# Fitting a minibinder to a DUF3168 protein

The target is a protein containing DUF3168, a domain of unknown function, and the sequence here may cover just one domain. Its site is a sheet of strands bordered by loops.

Target sequence: MMDAQQSLFTGLKMKIEALGLSVYDGGMPSEDEPYPFVYLADNTMRDMMVKGSGIGTVSQNIHVWQNDSKKRGTLSRIAAEVMEVCREFEEYGGTGYTLRSLSQKIISDNSTAEPLMHAIIEAEYYYS

Starting binder, three helices in 64 residues: NDEEERREEVRRRVREKYESGFSEEELEALFRAADQWQAAGLSPDQVISAAESYAFPVKRSFRQ

Structure prediction before any mutation:
């Protein structure tokens, strides 16, 4: 039985994987995983039942990691594709979603020996 | 005050999740990255999820 959180997570994962991207969602890190990769965080639900009949939101953070700062254009393209998946996402598993907000940040990371590029995408939906 | 409370909460959540699986050096790398992400304007939830996904790069970097 899927609830609104599980339906969003599963639906987005499937749609992002359909782009040809490797998607990870927890567990111990694998030292041999290739770049680029996408990480789907646990999503956050806020239920506003106090104000109405089941109005609430679910917020999903999506991370894209790329291992070559000179491939910034490639990361930007991948992030744009993921953003479009979020914009088009309206229903999965019997739950409907209406996009409330969508944001993206791209950050360089030089904290490790291998320079990385990191896109952070946050999608927030009303659910019903 | 609010910034320090937020920073401490993020550090607490990162440590709780990764303390048993990471060396002290690896944890320091996660904390440094988290500080940078907070300075870049990421929310506490964004910092935590970034740290979760950054675990792979950290482990790969410390593999000698």
């Amino acid at each position: 039985m899927m609830d609104a959180q599980q339906s969003l997570f599963t639906g987005l994962k499937m749609k992002i994987e359909a782009l040809g991207l490797s998607v990870y969602d927890g567990g111990m890190p694998s030292e041999d995983e290739p770049y680029p990769f996408v990480y789907l965080a646990d999503n956050t639900m806020r239920d506003m039942m106090v104000k109405g009949s089941g109005i609430g939101t679910v917020s999903q953070n999506i991370h894209v990691w790329q291992n070559d700062s000179k491939k910034r254009g490639t990361l930007s393209r991948i992030a744009a594709e993921v953003m479009e998946v979020c914009r088009e996402f309206e229903e999965y598993g019997g739950t409907g979603y209406t996009l409330r907000s969508l944001s993206q940040k791209i950050i360089s990371d030089n904290s490790t020996a291998e320079p990385l590029m990191h896109a952070i995408i946050e999608a927030e939906y009303y659910y019903s | 005050n609010d910034e320090e409370e937020r920073r401490e909460e993020v550090r607490r959540r990162v440590r709780e999740k990764y303390e048993s699986g990471f060396s002290e050096e690896e944890l320091e790398a996660l904390f440094r990255a988290a500080d940078q992400w907070q300075a870049a304007g990421l929310s506490p939830d964004q910092v935590i999820s970034a740290a979760e996904s950054y675990a792979f790069p950290v482990k790969r970097s410390f593999r000698q």

Every structure and outcome below is a computer prediction, untested by experiment. Each variant is compared with the parent, the best design so far. Mutations are always in the binder, and target residues are labelled as such.

## Helices 2 and 3 across the sheet

Problem: Q36 in helix 2 grazes target D109 and S111. Could Q36->Y give the binder a tighter hold?

Solution: No, the predicted hold stays similar, and the parent is kept. The tyrosine hydrogen-bonds to the target S108 backbone, but this exchange apparently adds little.

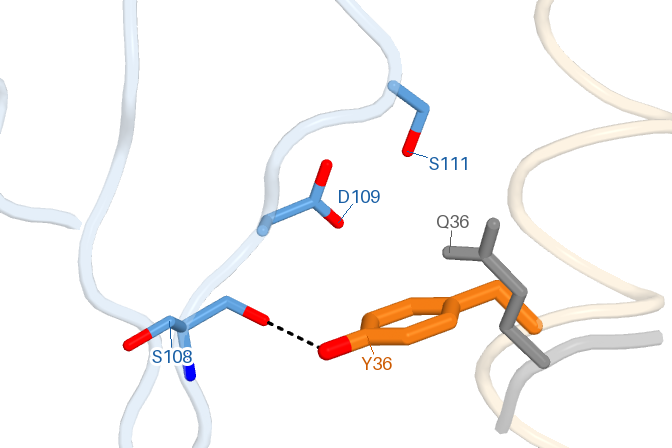
Q36->Y beside target S108, D109 and S111, with the old side chain gray, the new one orange and target residues blue. Each close-up shows one of several predicted models, with close polar atoms joined by dashes; the discussion ignores those that don't recur across predictions.

Problem: W37 rests on target W65, F56 lies against target P29, F37 and nearby loop residues, and K59 brushes target P29 and E31. Is combining W37->V, F56->R and K59->P harmful or helpful?

Solution: Very harmful, the prediction suggests, with no reliable placement for the binder. Charge in a hydrophobic patch and proline within helix 3 are both plausible causes.

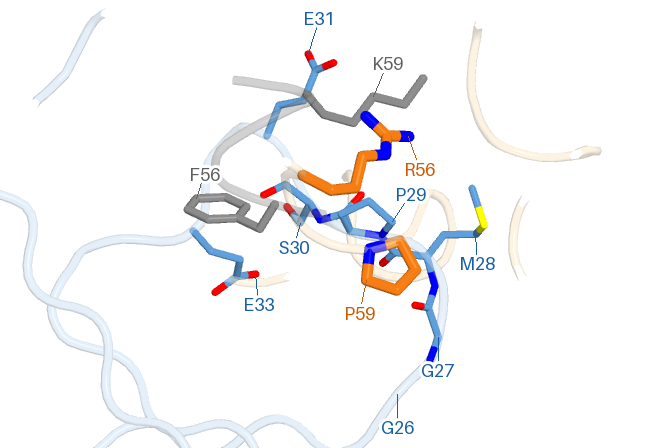
F56->R and K59->P, laid onto the parent's pose, near target P29, S30, E31 and E33.

Problem: D45 skims target T44 and N61, E52 hydrogen-bonds to target Y39, and P57 sits on target F37 and L116. Which direction does binding move with D45->P, E52->R and P57->E?

Solution: Steeply downward in the model, which finds no convincing complex. Reversing the charge at 52 or pushing a carboxylate against nonpolar residues could each be responsible.

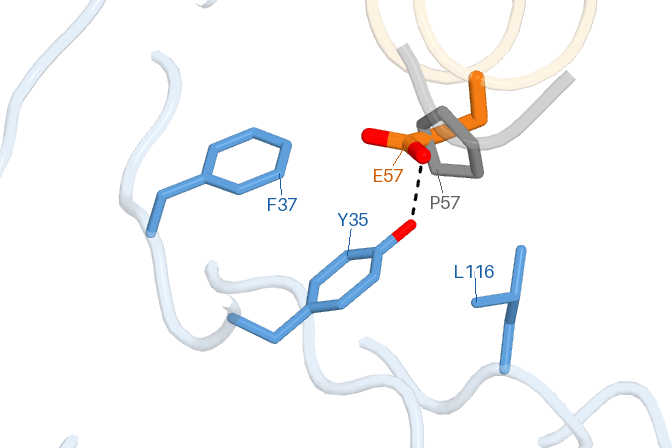
P57->E near target Y35, F37 and L116.

Problem: A40 grazes target K105 and I107. Y54 packs against target W65 and hydrogen-bonds to target D109, while S61 touches target T112 and bonds to the target A113 backbone. Do A40->S, Y54->A and S61->A confer improved recognition?

Solution: No; predicted recognition is essentially unaffected, and the parent stays. Both hydrogen bonds disappear, but A54 still meets target W65 and binder W37 gains target I107. Those bonds seem dispensable in this setting.

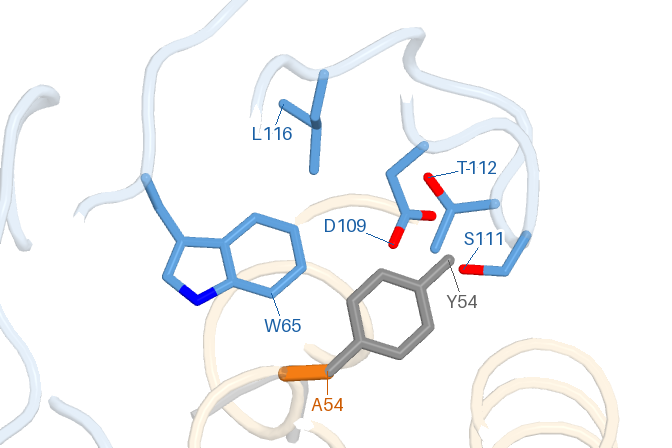
Y54->A among target W65, D109, S111 and T112.

Problem: S49 nestles against target H63 and hydrogen-bonds to it. Could S49->N tighten the hold?

Solution: No, a looser hold is predicted, and the binder's position becomes uncertain. Asparagine is also polar, but may be too long for this close contact.

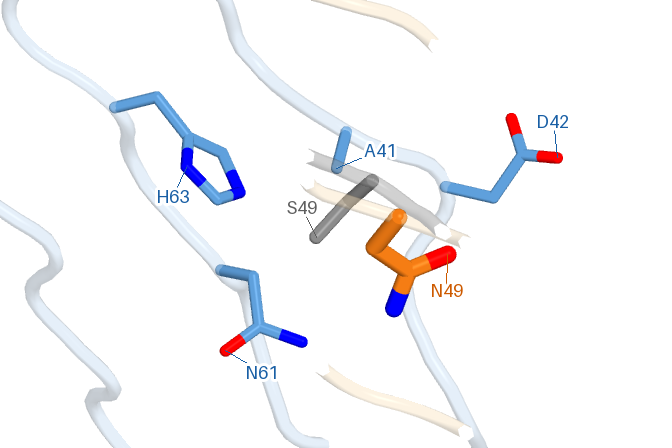
S49->N near target A41, N61 and H63.

## The loops flanking the sheet

Problem: Q36 lightly touches target D109 and S111, F56 spans target P29 to F37, and R63 forms a salt bridge with target E31. Are Q36->Y, F56->V and R63->P together harmful or helpful?

Solution: Helpful, according to the model, and this variant becomes the parent. V56 fits among target Y24, P29, E33 and F37, Y36 bonds to the target S108 backbone, and the salt bridge is lost. Binder Y18 and W37 gain hydrogen bonds to target Y24 and D109, respectively. Compact valine may let the binder settle better, although no mutation can claim the credit alone.

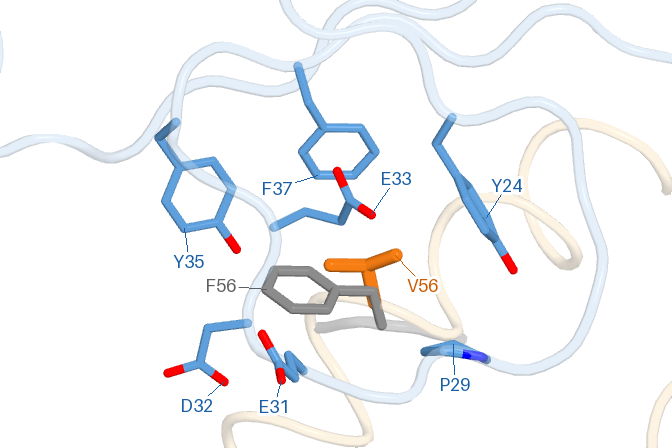
F56->V among target Y24, P29, E33 and F37.

Problem: R60 hydrogen-bonds to the target E33 backbone and lies against target Y35. Which way does binding move with R60->P?

Solution: Far downward, by prediction, leaving no dependable pose. Proline cannot supply arginine's reach or hydrogen bond, and may also distort the helix.

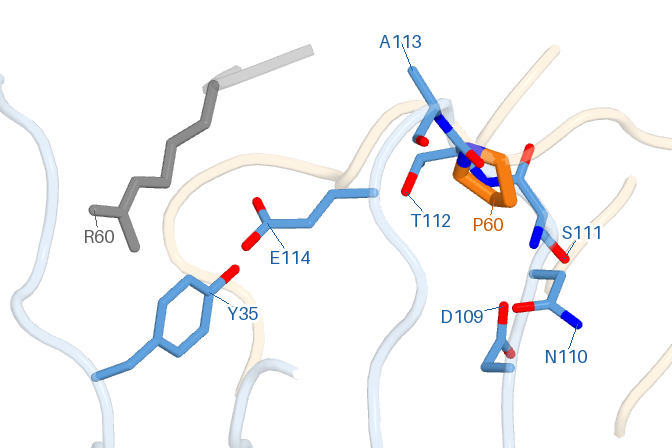
R60->P, laid onto the parent's pose, with target Y35 and the D109 to E114 stretch.

Problem: A33 in helix 2 only just reaches target S111. Does A33->S confer improved recognition?

Solution: Yes, predicted recognition improves, and the variant is the new parent. S33 hydrogen-bonds to target S111, and binder Q46 gains a bond to target N61. The added hydroxyl probably turns a near miss into a useful contact with little extra bulk.

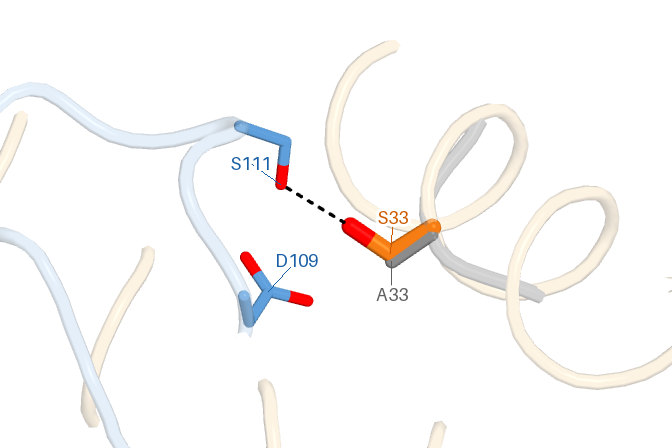
A33->S beside target D109 and S111.

Problem: Y54 packs on target W65 and bonds to target D109 and S111, A55 touches target P29, and S61 touches target T112. Could Y54->A, A55->L and S61->A strengthen the grip?

Solution: No, the modelled grip is much looser. L55 still meets target P29, but Y54's bonds vanish and binder V56 loses target Y24. Both alanines were tolerated earlier, so suspicion falls on leucine's bulk, though the parent has since changed.

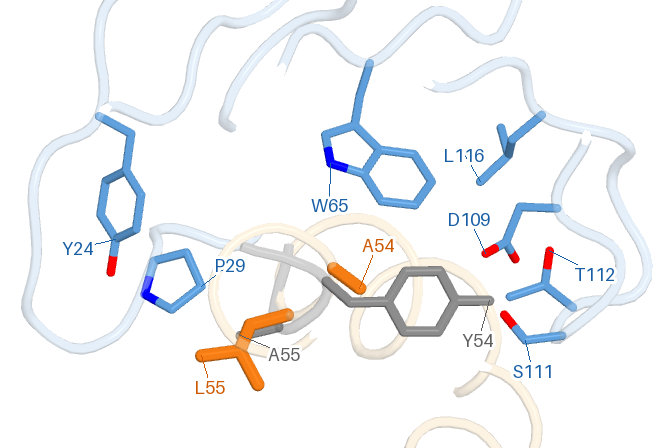
Y54->A and A55->L with target Y24, P29, W65 and D109.

Problem: Q46 bonds to target N61 and packs on target I120, V56 sits between target Y24 and F37, and R60 holds the target E33 backbone. Is the set Q46->Y, V56->W and R60->I harmful or helpful?

Solution: Severely harmful, apparently: no credible complex is predicted. Tryptophan may overfill valine's space, and isoleucine has no side-chain donor to replace arginine's.

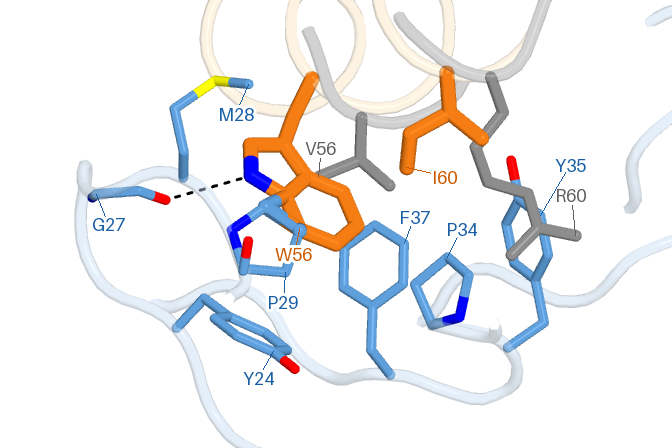
V56->W and R60->I near target Y24, P29, Y35 and F37.

Problem: A50 bonds through its backbone to target H63, K59 rests on target P29, and S61 on target T112. Where does binding go with A50->L, K59->D and S61->E?

Solution: Sharply downward in the prediction, with the pose unresolved. The new acids may be repelled by loops carrying target E31, D32, E33 and E114, and leucine could crowd the sheet.

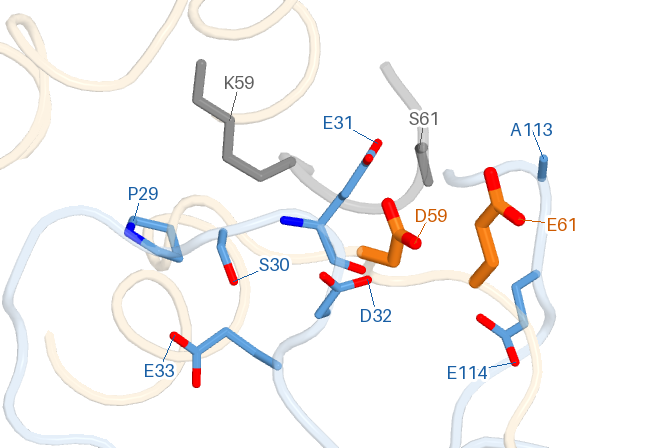
S61->E and K59->D, laid onto the parent's pose, near target E31, D32, E33 and E114.

Problem: G41 grazes target K105, V56 contacts target Y24 and F37, and R60 contacts target E33 and Y35. Do G41->S, V56->Y and R60->E improve recognition?

Solution: No, computed recognition worsens greatly, and the binder finds no clear seat. Glutamate at 60 faces an acidic loop, which seems unfavorable, but the other mutations may contribute.

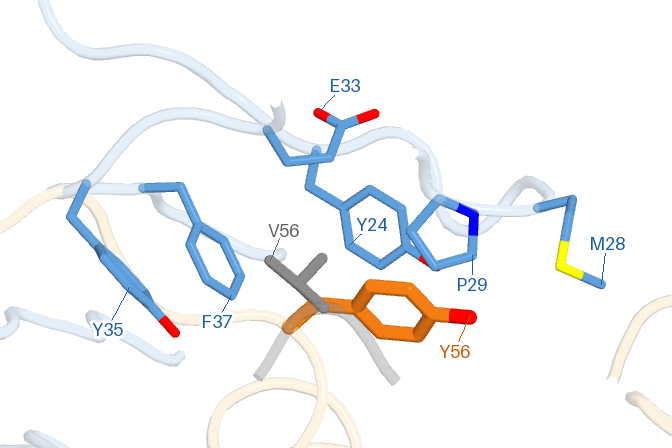
V56->Y, laid onto the parent's pose, among target Y24, P29, E33 and F37.

## The sheet's face and rim

Problem: L42 packs against target K105 and I120, E52 bonds to target Y39, and K59 touches target P29. Could L42->W, E52->Q and K59->W give a tighter hold?

Solution: No, a far looser hold is expected, with no trustworthy docking. Two bulky rings arrive as an acid leaves, so this variant cannot identify the cause.

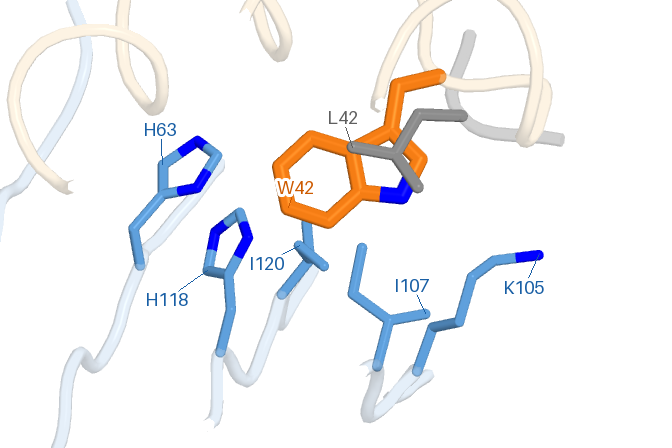
L42->W, laid onto the parent's pose, near target K105, I107 and I120.

Problem: L42 again lies on target K105 and I120, Y54 on target W65 and D109, and K59 on target P29. Do L42->F, Y54->V and K59->E harm or help?

Solution: They do great harm in the model, which cannot place the binder firmly. An acid at 59 again faces the acidic loop, while phenylalanine may fit poorly at 42 and valine forfeits tyrosine's hydrogen bonds.

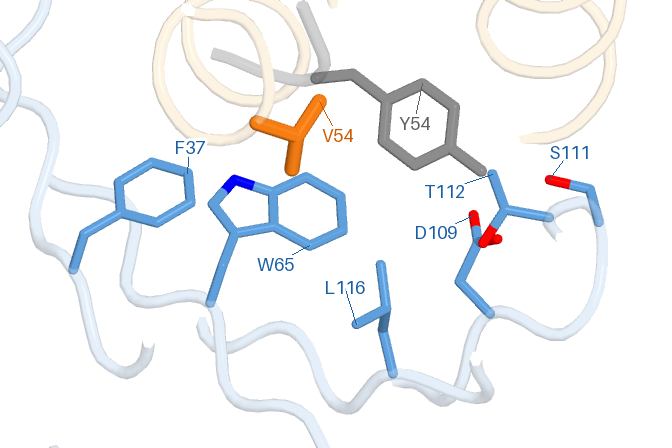
Y54->V, laid onto the parent's pose, near target W65, D109, S111 and T112.

Problem: Y18 in helix 1 bonds to target Y24 and the target G26 backbone, A55 touches target P29, and V56 touches target Y24, P29, E33 and F37. Which direction does binding move with Y18->V, A55->Y and V56->F?

Solution: A long way downward, as computed. V18 makes no lasting contact, and both new rings reach target M28, which binder F22 loses. Binder A50 also loses its bond to target H63. The rings may wedge the helices out of position just as an anchor disappears.

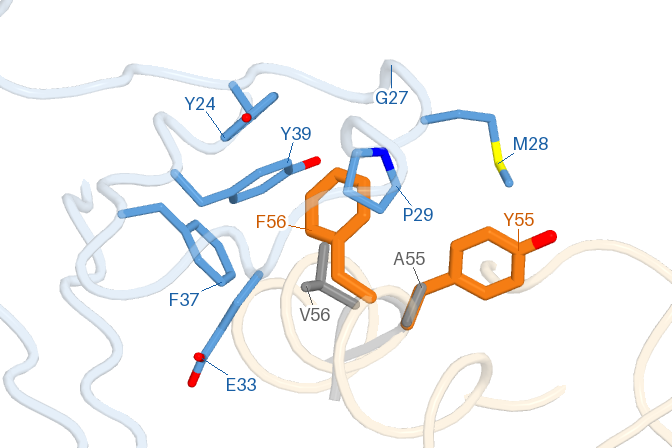
V56->F and A55->Y near target Y24, M28, P29 and F37.

Problem: E52 packs against target Y39 and hydrogen-bonds to it. Does E52->Q alone confer improved recognition?

Solution: No, predicted recognition worsens drastically, and no well-defined pose remains. Glutamine is nearly the same size, so the charged carboxylate probably matters, perhaps as a stronger acceptor for the tyrosine hydroxyl. This mutation could also explain the earlier variant containing it.

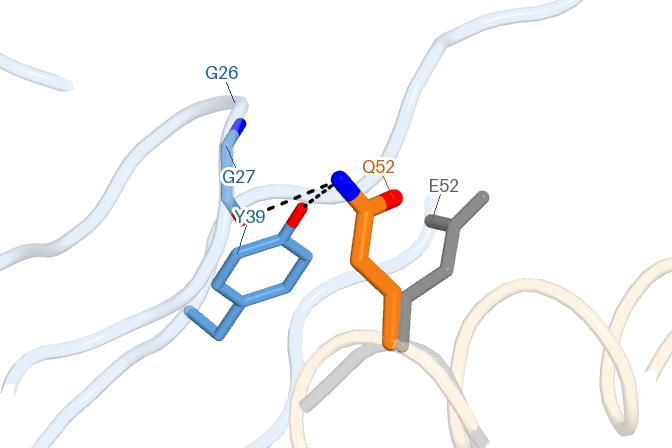
E52->Q beside target G26, G27 and Y39.

Problem: Y36 bonds to the target S108 backbone, W37 touches target W65 and bonds to target D109, and V56 contacts target Y24 and F37. Could Y36->V, W37->Y and V56->L firm up the hold?

Solution: No, the predicted hold is much weaker. Y37 bonds to target D109 and H118, but V36 loses its bond, L56 loses target Y24, and binder S33 swaps target S111 for D109. These losses seem to outweigh the new contacts.

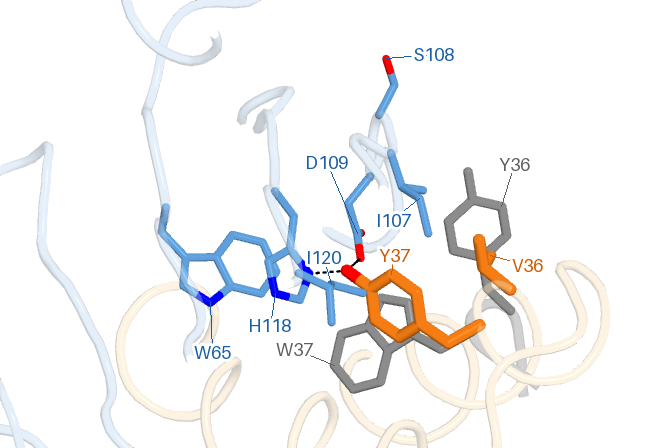
W37->Y and Y36->V near target W65, S108, D109 and H118.

Problem: G21 brushes target M28, Y54 engages target W65, D109 and S111, and A55 touches target P29. Is combining G21->Q, Y54->A and A55->L harmful or helpful?

Solution: Very harmful, it appears, with no settled complex in the prediction. The same pair at 54 and 55 fared badly before, and replacing a loop glycine may add strain.

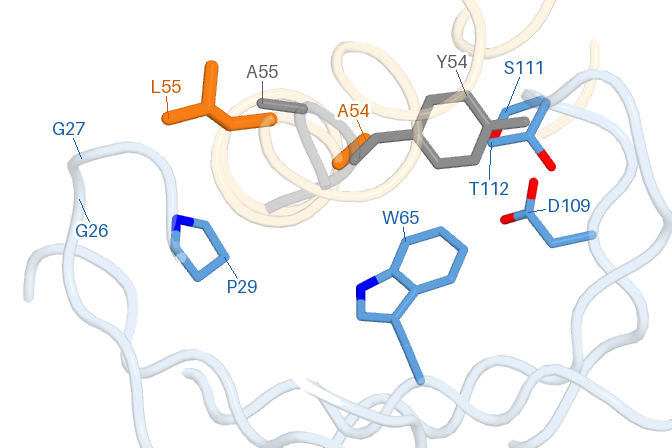
Y54->A and A55->L near target P29, W65, D109 and S111.

Problem: R6 has no lasting target contact, W37 touches target W65 and D109, and K59 rests on target P29. Which way does binding move with R6->V, W37->V and K59->R?

Solution: Upward, the model predicts, and this variant becomes the parent. R59 bonds to the target P29 backbone and extends along target S30 and E31. V6 stays clear of the target and V37 merely grazes target I107, while binder S53 and P57 gain packing on target W65. Arginine's reach is a plausible benefit, but it is not tested alone.

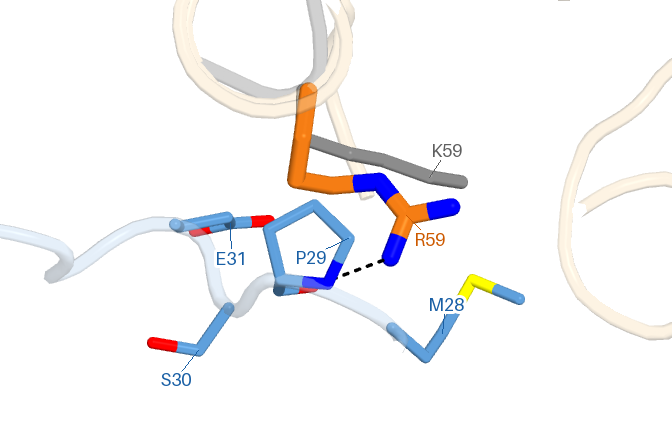
K59->R beside target M28, P29, S30 and E31.

## The assembled interface

That last variant is the best overall, predicted to be far better than the start and to form a well-defined interface. It carries R6->V, A33->S, Q36->Y, W37->V, F56->V, K59->R and R63->P.

Final binder: NDEEEVREEVRRRVREKYESGFSEEELEALFRSADYVQAAGLSPDQVISAAESYAVPVRRSFPQ

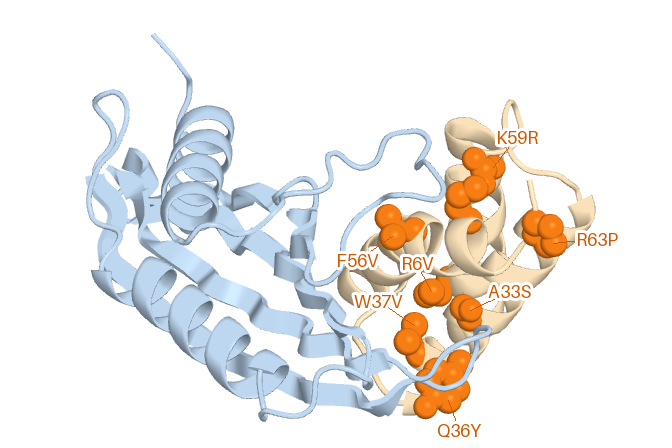
The final complex, with the target pale blue, the binder pale orange and side chains that differ from the start as orange spheres.

## What this target wants

The predictions favor helix 3 lying closely across the sheet. Single mutations give the clearest support for glutamate at 52 against target Y39, serine at 49 against target H63, and serine at 33 against target S111. Binder S53, Y54 and P57 cover target W65, and L42 packs on target I120.

At the acidic loop, the predictions favor arginines at 59 and 60 that bond to the target backbone. They also favor compact alanine at 55 and valine at 56, and retain tyrosines at 18 and 36, though this evidence comes from combined mutations. Tryptophan at 37 and the salt bridge from 63 appear dispensable.

The changes to avoid, by these predictions, are losing the acid at 52, lengthening the serine at 49 and putting proline at 60. Acids at 59 to 61 and bulkier side chains at 42, 55 or 56 are also suspect.